Scientist: The target is a transcriptional regulator of the HxlR family from an unclassified Bradyrhizobium, possibly just one domain of it. The binder is a nanobody, and both chains are numbered sequentially, not by an antibody scheme.

Target: MMRVTDFIRILVALRDGGEVVWQSNWDAPDGGVCSASHRSGLQRAVRFEDITRCVVAGLIVPSHGFEDGIRFRHEYRLTAAGINAAKHLRVTLARALATKSRITNS

Starting nanobody: QVQLVESGGGLVQAGGSLRLSCAASRRISDIDTVAWFRQAPGKEREFVAKIKISDGKTTYGDSVKGRFTISRDNAEYLVYLQMDSLKPEDTAVYYCAAFLIERSEDYYTIRFYWGQGTQVTVSS

The two are predicted to dock like this:
């Protein structure tokens, strides 16, 4: 049985045409809001730590960002290594975003 | 953990000046960005100014540009907001805020910190 973690959610979302975002308006003392989502309306909160864990592992990089006074939004994309790692994951996007998590409301 | 304490607020007449201070409980060089915000009664919180510590780049809100200056001191624990040509519309509680990004072995963390605020009142 393969456990779906935020690390896996991030890779699968980006592999399958979704998006991974970190954004804040400085009102969130714990680092703002991080999510993995798809146009279908599926969305899952993810941890900033897991986004950056993917960055440190060389699997994703920042792709686009803006900052407007107190607001900022950063998007991510897969690297070549990230594309290669993600293609071996058998989890579908729907499962990755819908799978239960004890951390979705914190 | 970072604690931020504002000081230097008070009552001043229009056209006057004040300097606000933000004291941090750790070195400013350990902080990514320090900013000032303000909130007047019945209004939403407004961005005033920010300074990125690594390169000294400053950014100002449109309503204060040219009148306010954000700076840091050489002792590395204080950030200032110099407020000149004050107007009654500048009356607000002024807040210092900051964020840090810290590297662990295989990830980063980020934390935002806010001070308690200092009152500035500009009389006509």
């Amino acid at each position: 049985m393969m456990r779906v973690t935020d690390f896996i959610r991030i890779l699968v979302a980006l592999r399958d045409g979704g998006e991974v975002v970190w954004q804040s308006n400085w009102d969130a003392p714990d680092g703002g809001v991080c999510s993995a989502s798809h146009r279908s309306g599926l969305q899952r909160a993810v941890r900033f730590e897991d986004i950056t864990r993917c960055v440190v592992a060389g699997l994703i990089v920042p792709s686009h960002g803006f900052e407007d006074g107190i607001r900022f939004r950063h998007e991510y994309r897969l690297t070549a290594a990230g594309i290669n790692a993600a293609k071996h994951l058998r989890v579908t996007l729907a499962r990755a975003l819908a799978t239960k998590s004890r951390i979705t409301n914190s | 953990q970072v604690q931020l304490v504002e000081s230097g607020g008070g009552l001043v007449q229009a056209g006057g000046s004040l300097r606000l201070s933000c004291a941090a409980s750790r070195r400013i060089s350990d902080i990514d960005t320090v900013a000032w915000f303000r909130q007047a009664p019945g209004k939403e919180r407004e961005f005033v100014a920010k300074i990125k510590i690594s390169d000294g780049k400053t950014t100002y809100g449109d309503s204060v540009k040219g009148r306010f200056t954000i700076s840091r001191d050489n002792a590395e624990y204080l950030v200032y907001l110099q407020m000149d040509s004050l107007k009654p519309e500048d009356t607000a509680v002024y807040y210092c805020a900051a964020f840090l990004i810290e590297r662990s072995e295989d990830y980063y963390t980020i934390r935002f910190y806010w001070g308690q605020g200092t009152q500035v009142t500009v009389s006509s």

What is the site like?

Colleague: It combines a helical face, including the target's F48, E49, T52, R53 and V56, with nearby strands and loops bearing W22, W26, E67 and I70. The nanobody lays CDR3 against the helix and surrounds the target's W26 with CDR and framework residues. All structures and outcomes here are model predictions, and experiments might disagree.

Scientist: In the first trial, what is the expected effect of K50H/Y107S?

Colleague: It is expected to diminish binding greatly, leaving no reliable pose. The binder's K50, in CDR2, forms a salt bridge with target E67, while Y107, in CDR3, lies against target E49 and R53. Histidine is shorter and mostly neutral, and serine lacks the ring, so either could be responsible.

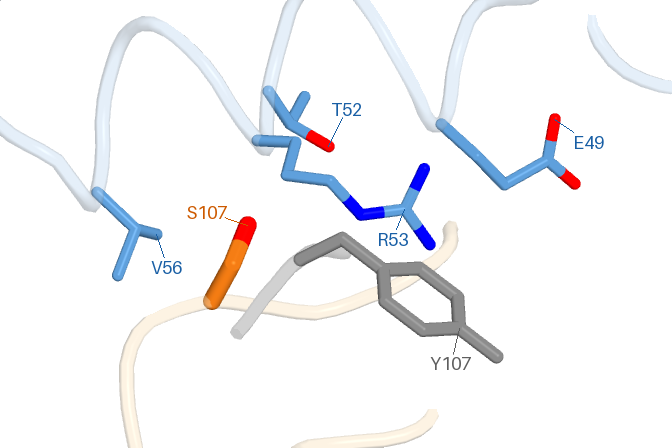
Y107S overlaid on the earlier pose near target E49, T52, R53 and V56, with the old side chain gray, the new one orange and target residues blue. The close-ups each come from a single predicted structure, whose polar contacts are dashed; the text follows the consensus of the predictions, so the two can differ.

Scientist: Assess whether Y108N/R111Y, both in CDR3, damages binding.

Colleague: It does; predicted binding suffers badly, and no dependable pose emerges. The binder's Y108 rests on target T52 and V56 and makes a backbone hydrogen bond to T52, whereas R111 has no steady contact. Asparagine gives up much of that packing surface, though the two changes can't be separated.

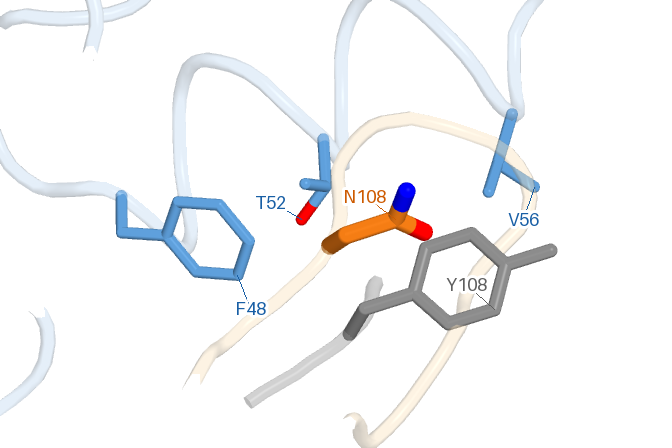
Y108N overlaid on the earlier pose, with target F48, T52 and V56.

Scientist: Could R111F alone boost binding?

Colleague: No, it likely reduces binding sharply, with the model unable to settle on a pose. Since R111 has no stable partner on the target, contacts don't explain this. An aromatic ring there may disturb the shape of CDR3.

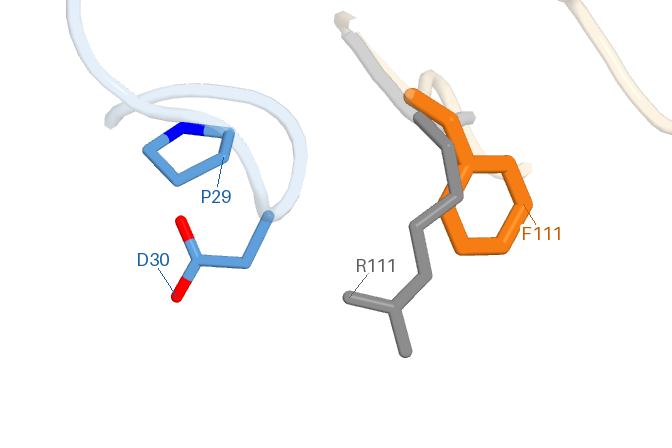
R111F overlaid on the earlier pose, near target P29 and D30.

Scientist: Does Y108R make the association less stable?

Colleague: Yes, much less stable in the prediction, with no trustworthy pose. A flexible, charged side chain probably makes a poor substitute for a flat ring on the target's T52 and V56.

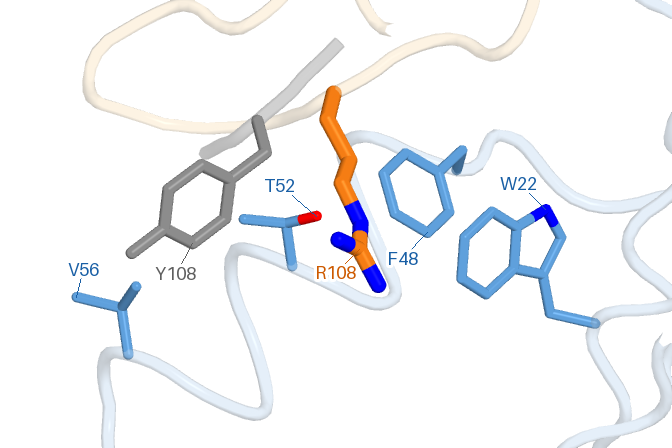
Y108R with target W22, F48, T52 and V56.

Scientist: What should D106I do to binding?

Colleague: It is expected to weaken it severely. The binder's D106, in CDR3, pairs with target R53. Isoleucine cannot make that salt bridge, and its branched bulk may also strain the loop, but the new pose is too uncertain to tell.

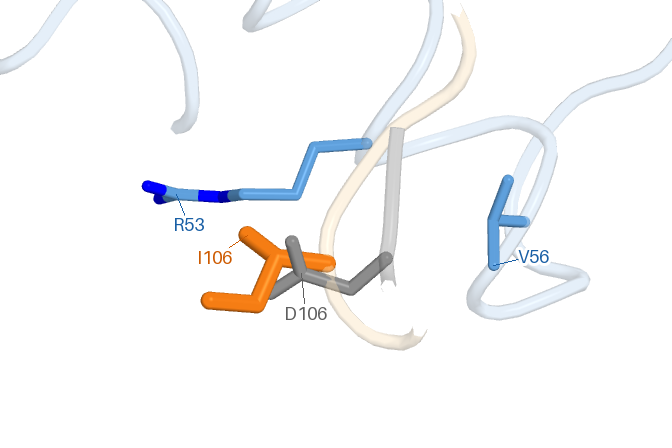
D106I with target R53 and V56.

Scientist: Does E105N, next door, harm binding?

Colleague: It doesn't; predicted binding is about level. Both side chains only graze target V56, so the charge seems to matter little. The starting sequence remains the working design.

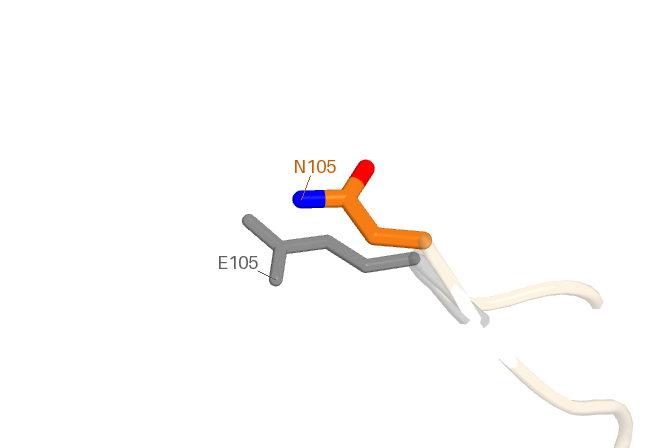
E105N, with no target residue close enough to draw.

Scientist: Could Y108V/I110L strengthen binding?

Colleague: No, a steep drop is predicted, without a credible pose. Valine is hydrophobic but has less reach than tyrosine over target T52 and V56. The binder's I110, also in CDR3, nestles against target W22, G31 and F48, where leucine's different branching might fit poorly. Either could account for it.

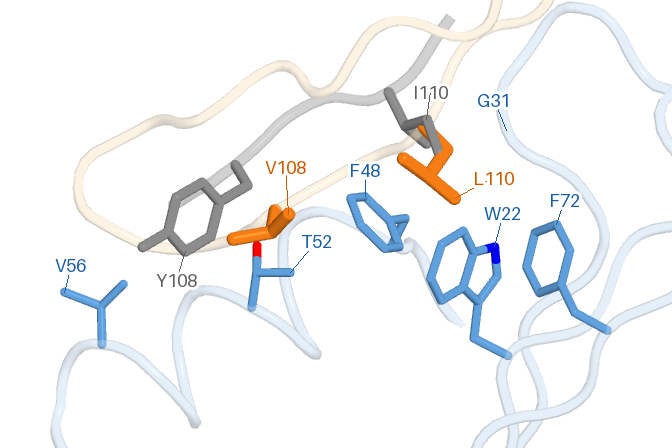
Y108V/I110L overlaid on the earlier pose, with target W22, G31, F48, T52, V56 and F72.

Scientist: Does F99L destabilize the complex?

Colleague: No, computed stability is about the same, so the change isn't kept. Leucine at this CDR3 position touches target W26 as phenylalanine does, suggesting that the contact needs no aromatic ring.

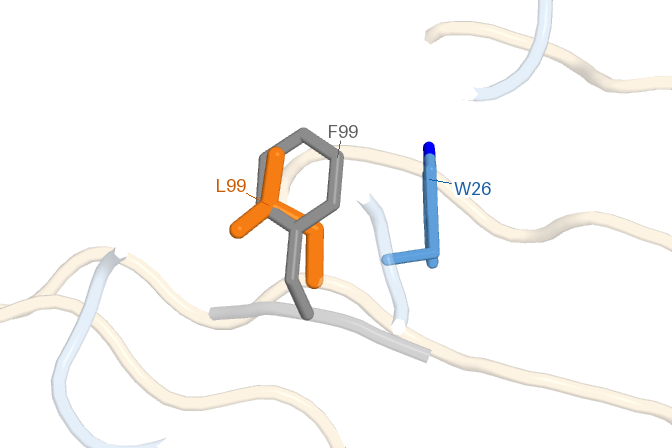
F99L beside target W26.

Scientist: What is the expected effect of F99Y/F112S?

Colleague: Binding is expected to fall a long way, and the pose becomes unreliable. Tyrosine adds a hydroxyl near target W26, while serine removes the CDR3 ring that contacts target W26, G31 and F72. Losing that ring is a plausible cause, though it isn't tested alone.

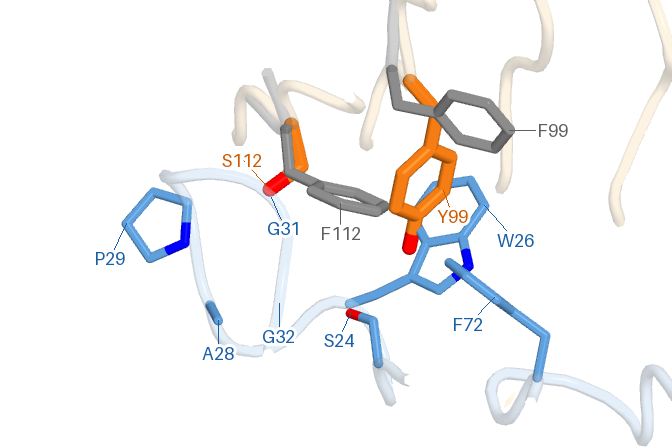
F99Y/F112S overlaid on the earlier pose, with target residues including W26, G31 and F72.

Scientist: Assess whether Y108D/R111K hurts binding.

Colleague: It does; the predicted loss is large, with no convincing pose. Lysine preserves the charge at binder position 111, but aspartate brings a short, charged group to the patch around target T52 and V56. That fits a preference for a ring at 108, without isolating it.

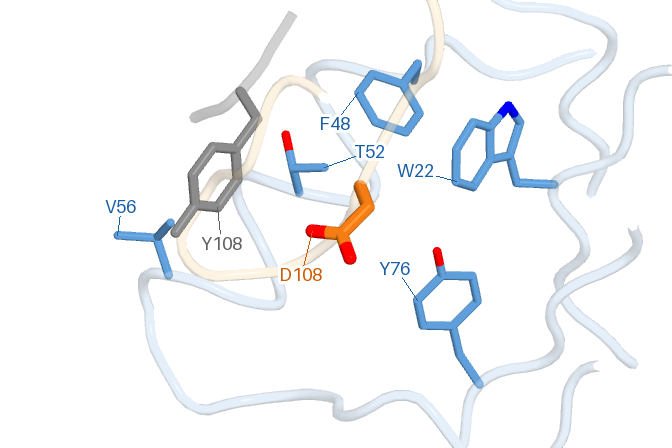
Y108D overlaid on the earlier pose, with target W22, F48, T52, V56 and Y76.

Scientist: Could I28L/S104T boost binding?

Colleague: Yes, it likely does, and this becomes the working design. Neither position, in CDR1 and CDR3 respectively, touches the target steadily before or after. Elsewhere, the binder's Y108 trades target V56 for F48, and D106 loses its salt bridge to target R53, so that bridge appears dispensable here. The contacts don't explain the gain, which may come from loop shape.

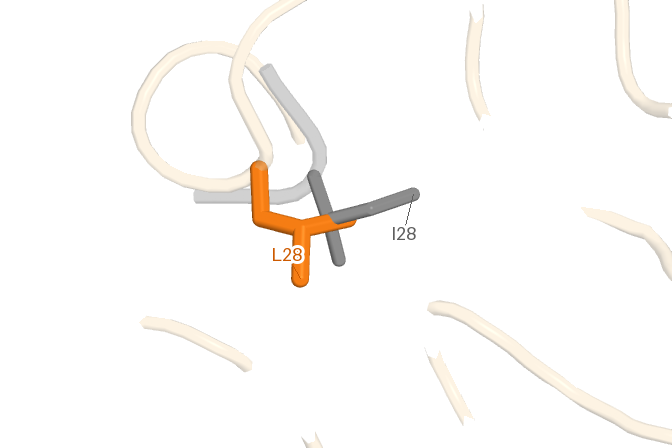
I28L, with no target residue near enough to show.

Scientist: On that design, does D106V/T109F make the association less stable?

Colleague: Yes, far less stable by prediction, with no secure pose. By now the binder's D106 only brushes target T52, R53 and V56, and T109, also in CDR3, only brushes F48 and E49. Lost contacts therefore explain little. Hydrophobic replacements may crowd or reshape the loop.

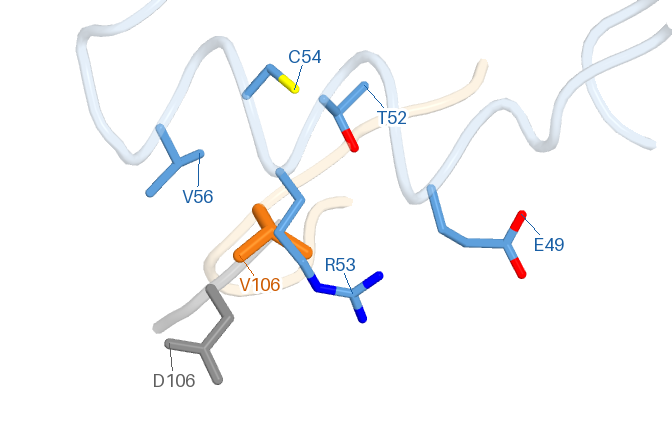
D106V overlaid on the earlier pose, with target E49, T52, R53, C54 and V56.

Scientist: What do you expect from F99M/R111K?

Colleague: It is expected to enhance binding, and both changes join the working design. Methionine keeps the contact with target W26, while lysine gives up arginine's faint touch on target P29. The binder's D106 regains target R53 and Y108 regains V56, although F112 leaves target S24 and G31. A flexible methionine may help CDR3 settle, but neither change can take the credit alone.

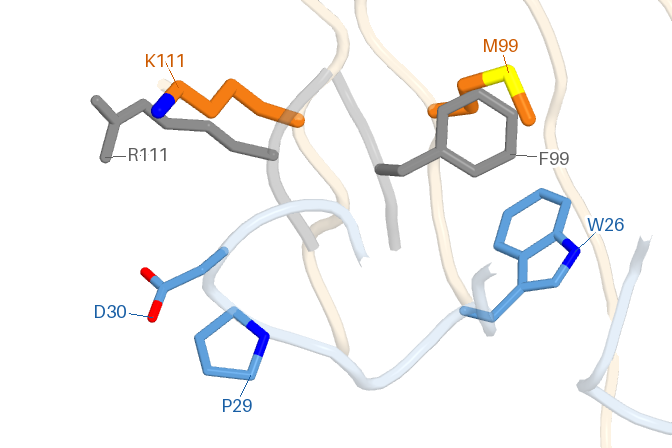
F99M/R111K with target W26, P29 and D30.

Scientist: Does Y108F damage binding?

Colleague: It doesn't; predicted binding improves, and the change is carried forward. Phenylalanine retains the backbone hydrogen bond to target T52 and the packing against T52, V55 and V56, though not F48. Elsewhere, the binder's K50 and W114 gain hydrogen bonds to target H74 and D27 respectively, and M99 reaches target F72. This largely nonpolar patch apparently prefers the ring without its hydroxyl.

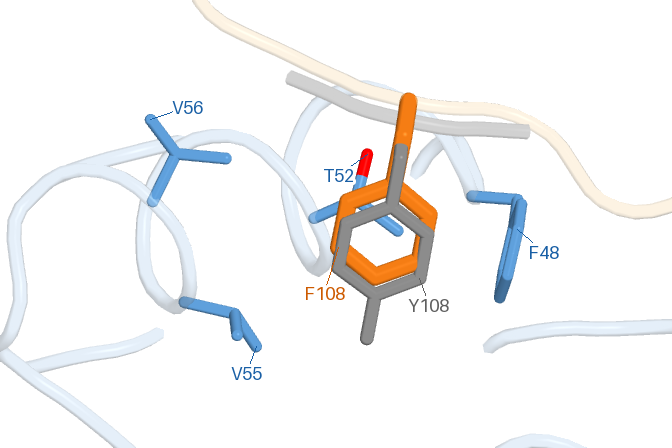
Y108F with target F48, T52, V55 and V56.

Scientist: Could T33V/R103F improve binding?

Colleague: No, it likely reduces it greatly. In CDR1, valine contacts target W26 as threonine does. In CDR3, phenylalanine reaches target V56, where R103 now has no steady contact. The binder also gains an E44 salt bridge to target R71 and an F112 contact with P29. However, K50 loses target H74, and M99 loses W22 and F72, which may outweigh the additions.

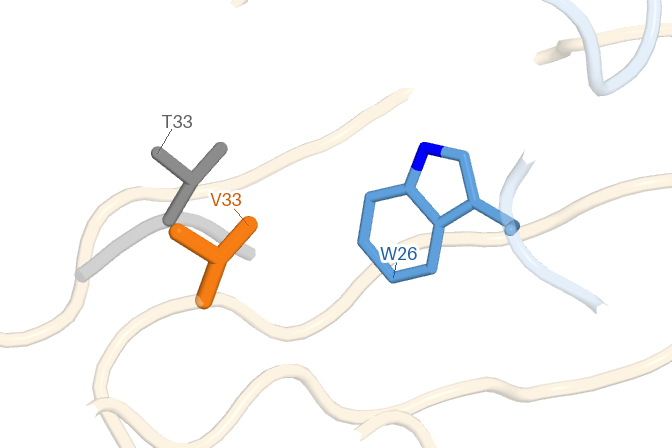
T33V beside target W26.

Scientist: Does T33I/K50M loosen the association?

Colleague: Yes, the modelled association is much less stable, with no firm pose. Isoleucine adds bulk where threonine meets target W26. Methionine can make neither lysine's salt bridge to target E67 nor its hydrogen bond to H74. Both trials replacing K50 fare badly, though each includes another change.

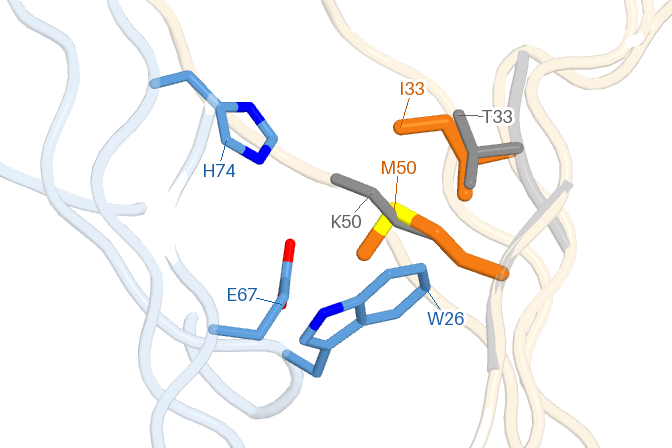
T33I/K50M overlaid on the earlier pose, with target W26, E67 and H74.

Scientist: What is the expected effect of R103P/F108W?

Colleague: It is expected to diminish binding greatly. Proline, like arginine, makes no steady contact, but it restricts the backbone. Tryptophan sits on target E49 and T52, giving up V55, V56 and the backbone hydrogen bond. The binder's D106 and Y107 both lose target R53, and F112 loses W22, despite new contacts elsewhere with target N25, G31 and F48. Either the larger ring or the proline could be displacing the loop.

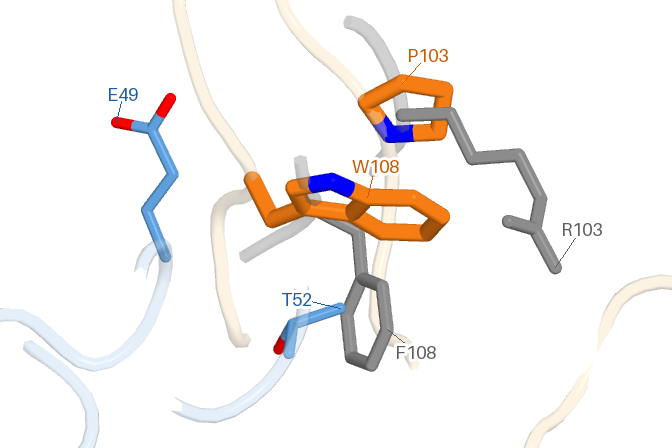
R103P/F108W with the old binder overlaid on the new pose, beside target E49 and T52.

Scientist: Which design comes out best overall?

Colleague: The one carrying I28L/F99M/S104T/Y108F/R111K. It is predicted to bind far better than the start, with moderate confidence in its interface.

Final nanobody: QVQLVESGGGLVQAGGSLRLSCAASRRLSDIDTVAWFRQAPGKEREFVAKIKISDGKTTYGDSVKGRFTISRDNAEYLVYLQMDSLKPEDTAVYYCAAMLIERTEDYFTIKFYWGQGTQVTVSS

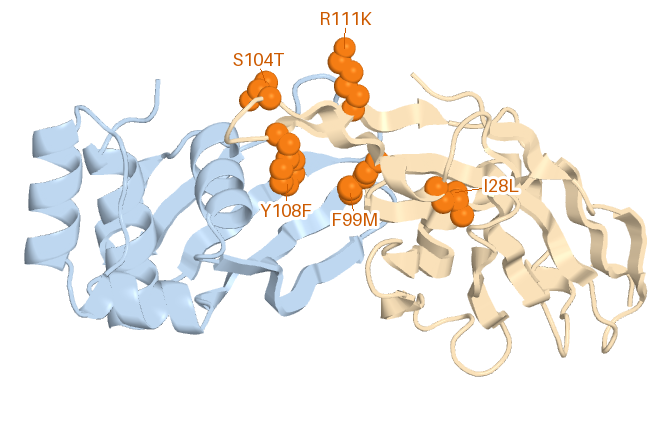
The final complex, with the target pale blue, the binder pale orange and side chains that differ from the start as orange spheres.

Scientist: So what does this target want from a binder?

Colleague: The predictions favor a largely hydrophobic enclosure for target W26, formed by the binder's T33, A35, F37, A97, M99, F112 and W114. Position 99 needn't be aromatic, and methionine there also reaches target W22 and F72. On the helix, they favor phenylalanine at binder position 108 over target T52, V55 and V56, flanked by Y107 against target E49 and R53 and I110 against F48 and W22.

They also favor keeping the binder's K50 opposite target E67 and H74, D106 near target R53, and a positive side chain at 111. The clearest things to avoid, from single changes, are arginine at 108, isoleucine at 106 and phenylalanine at 111. Paired changes also caution against small side chains at 107, 108 and 112, tryptophan at 108, and hydrophobic replacements for T33.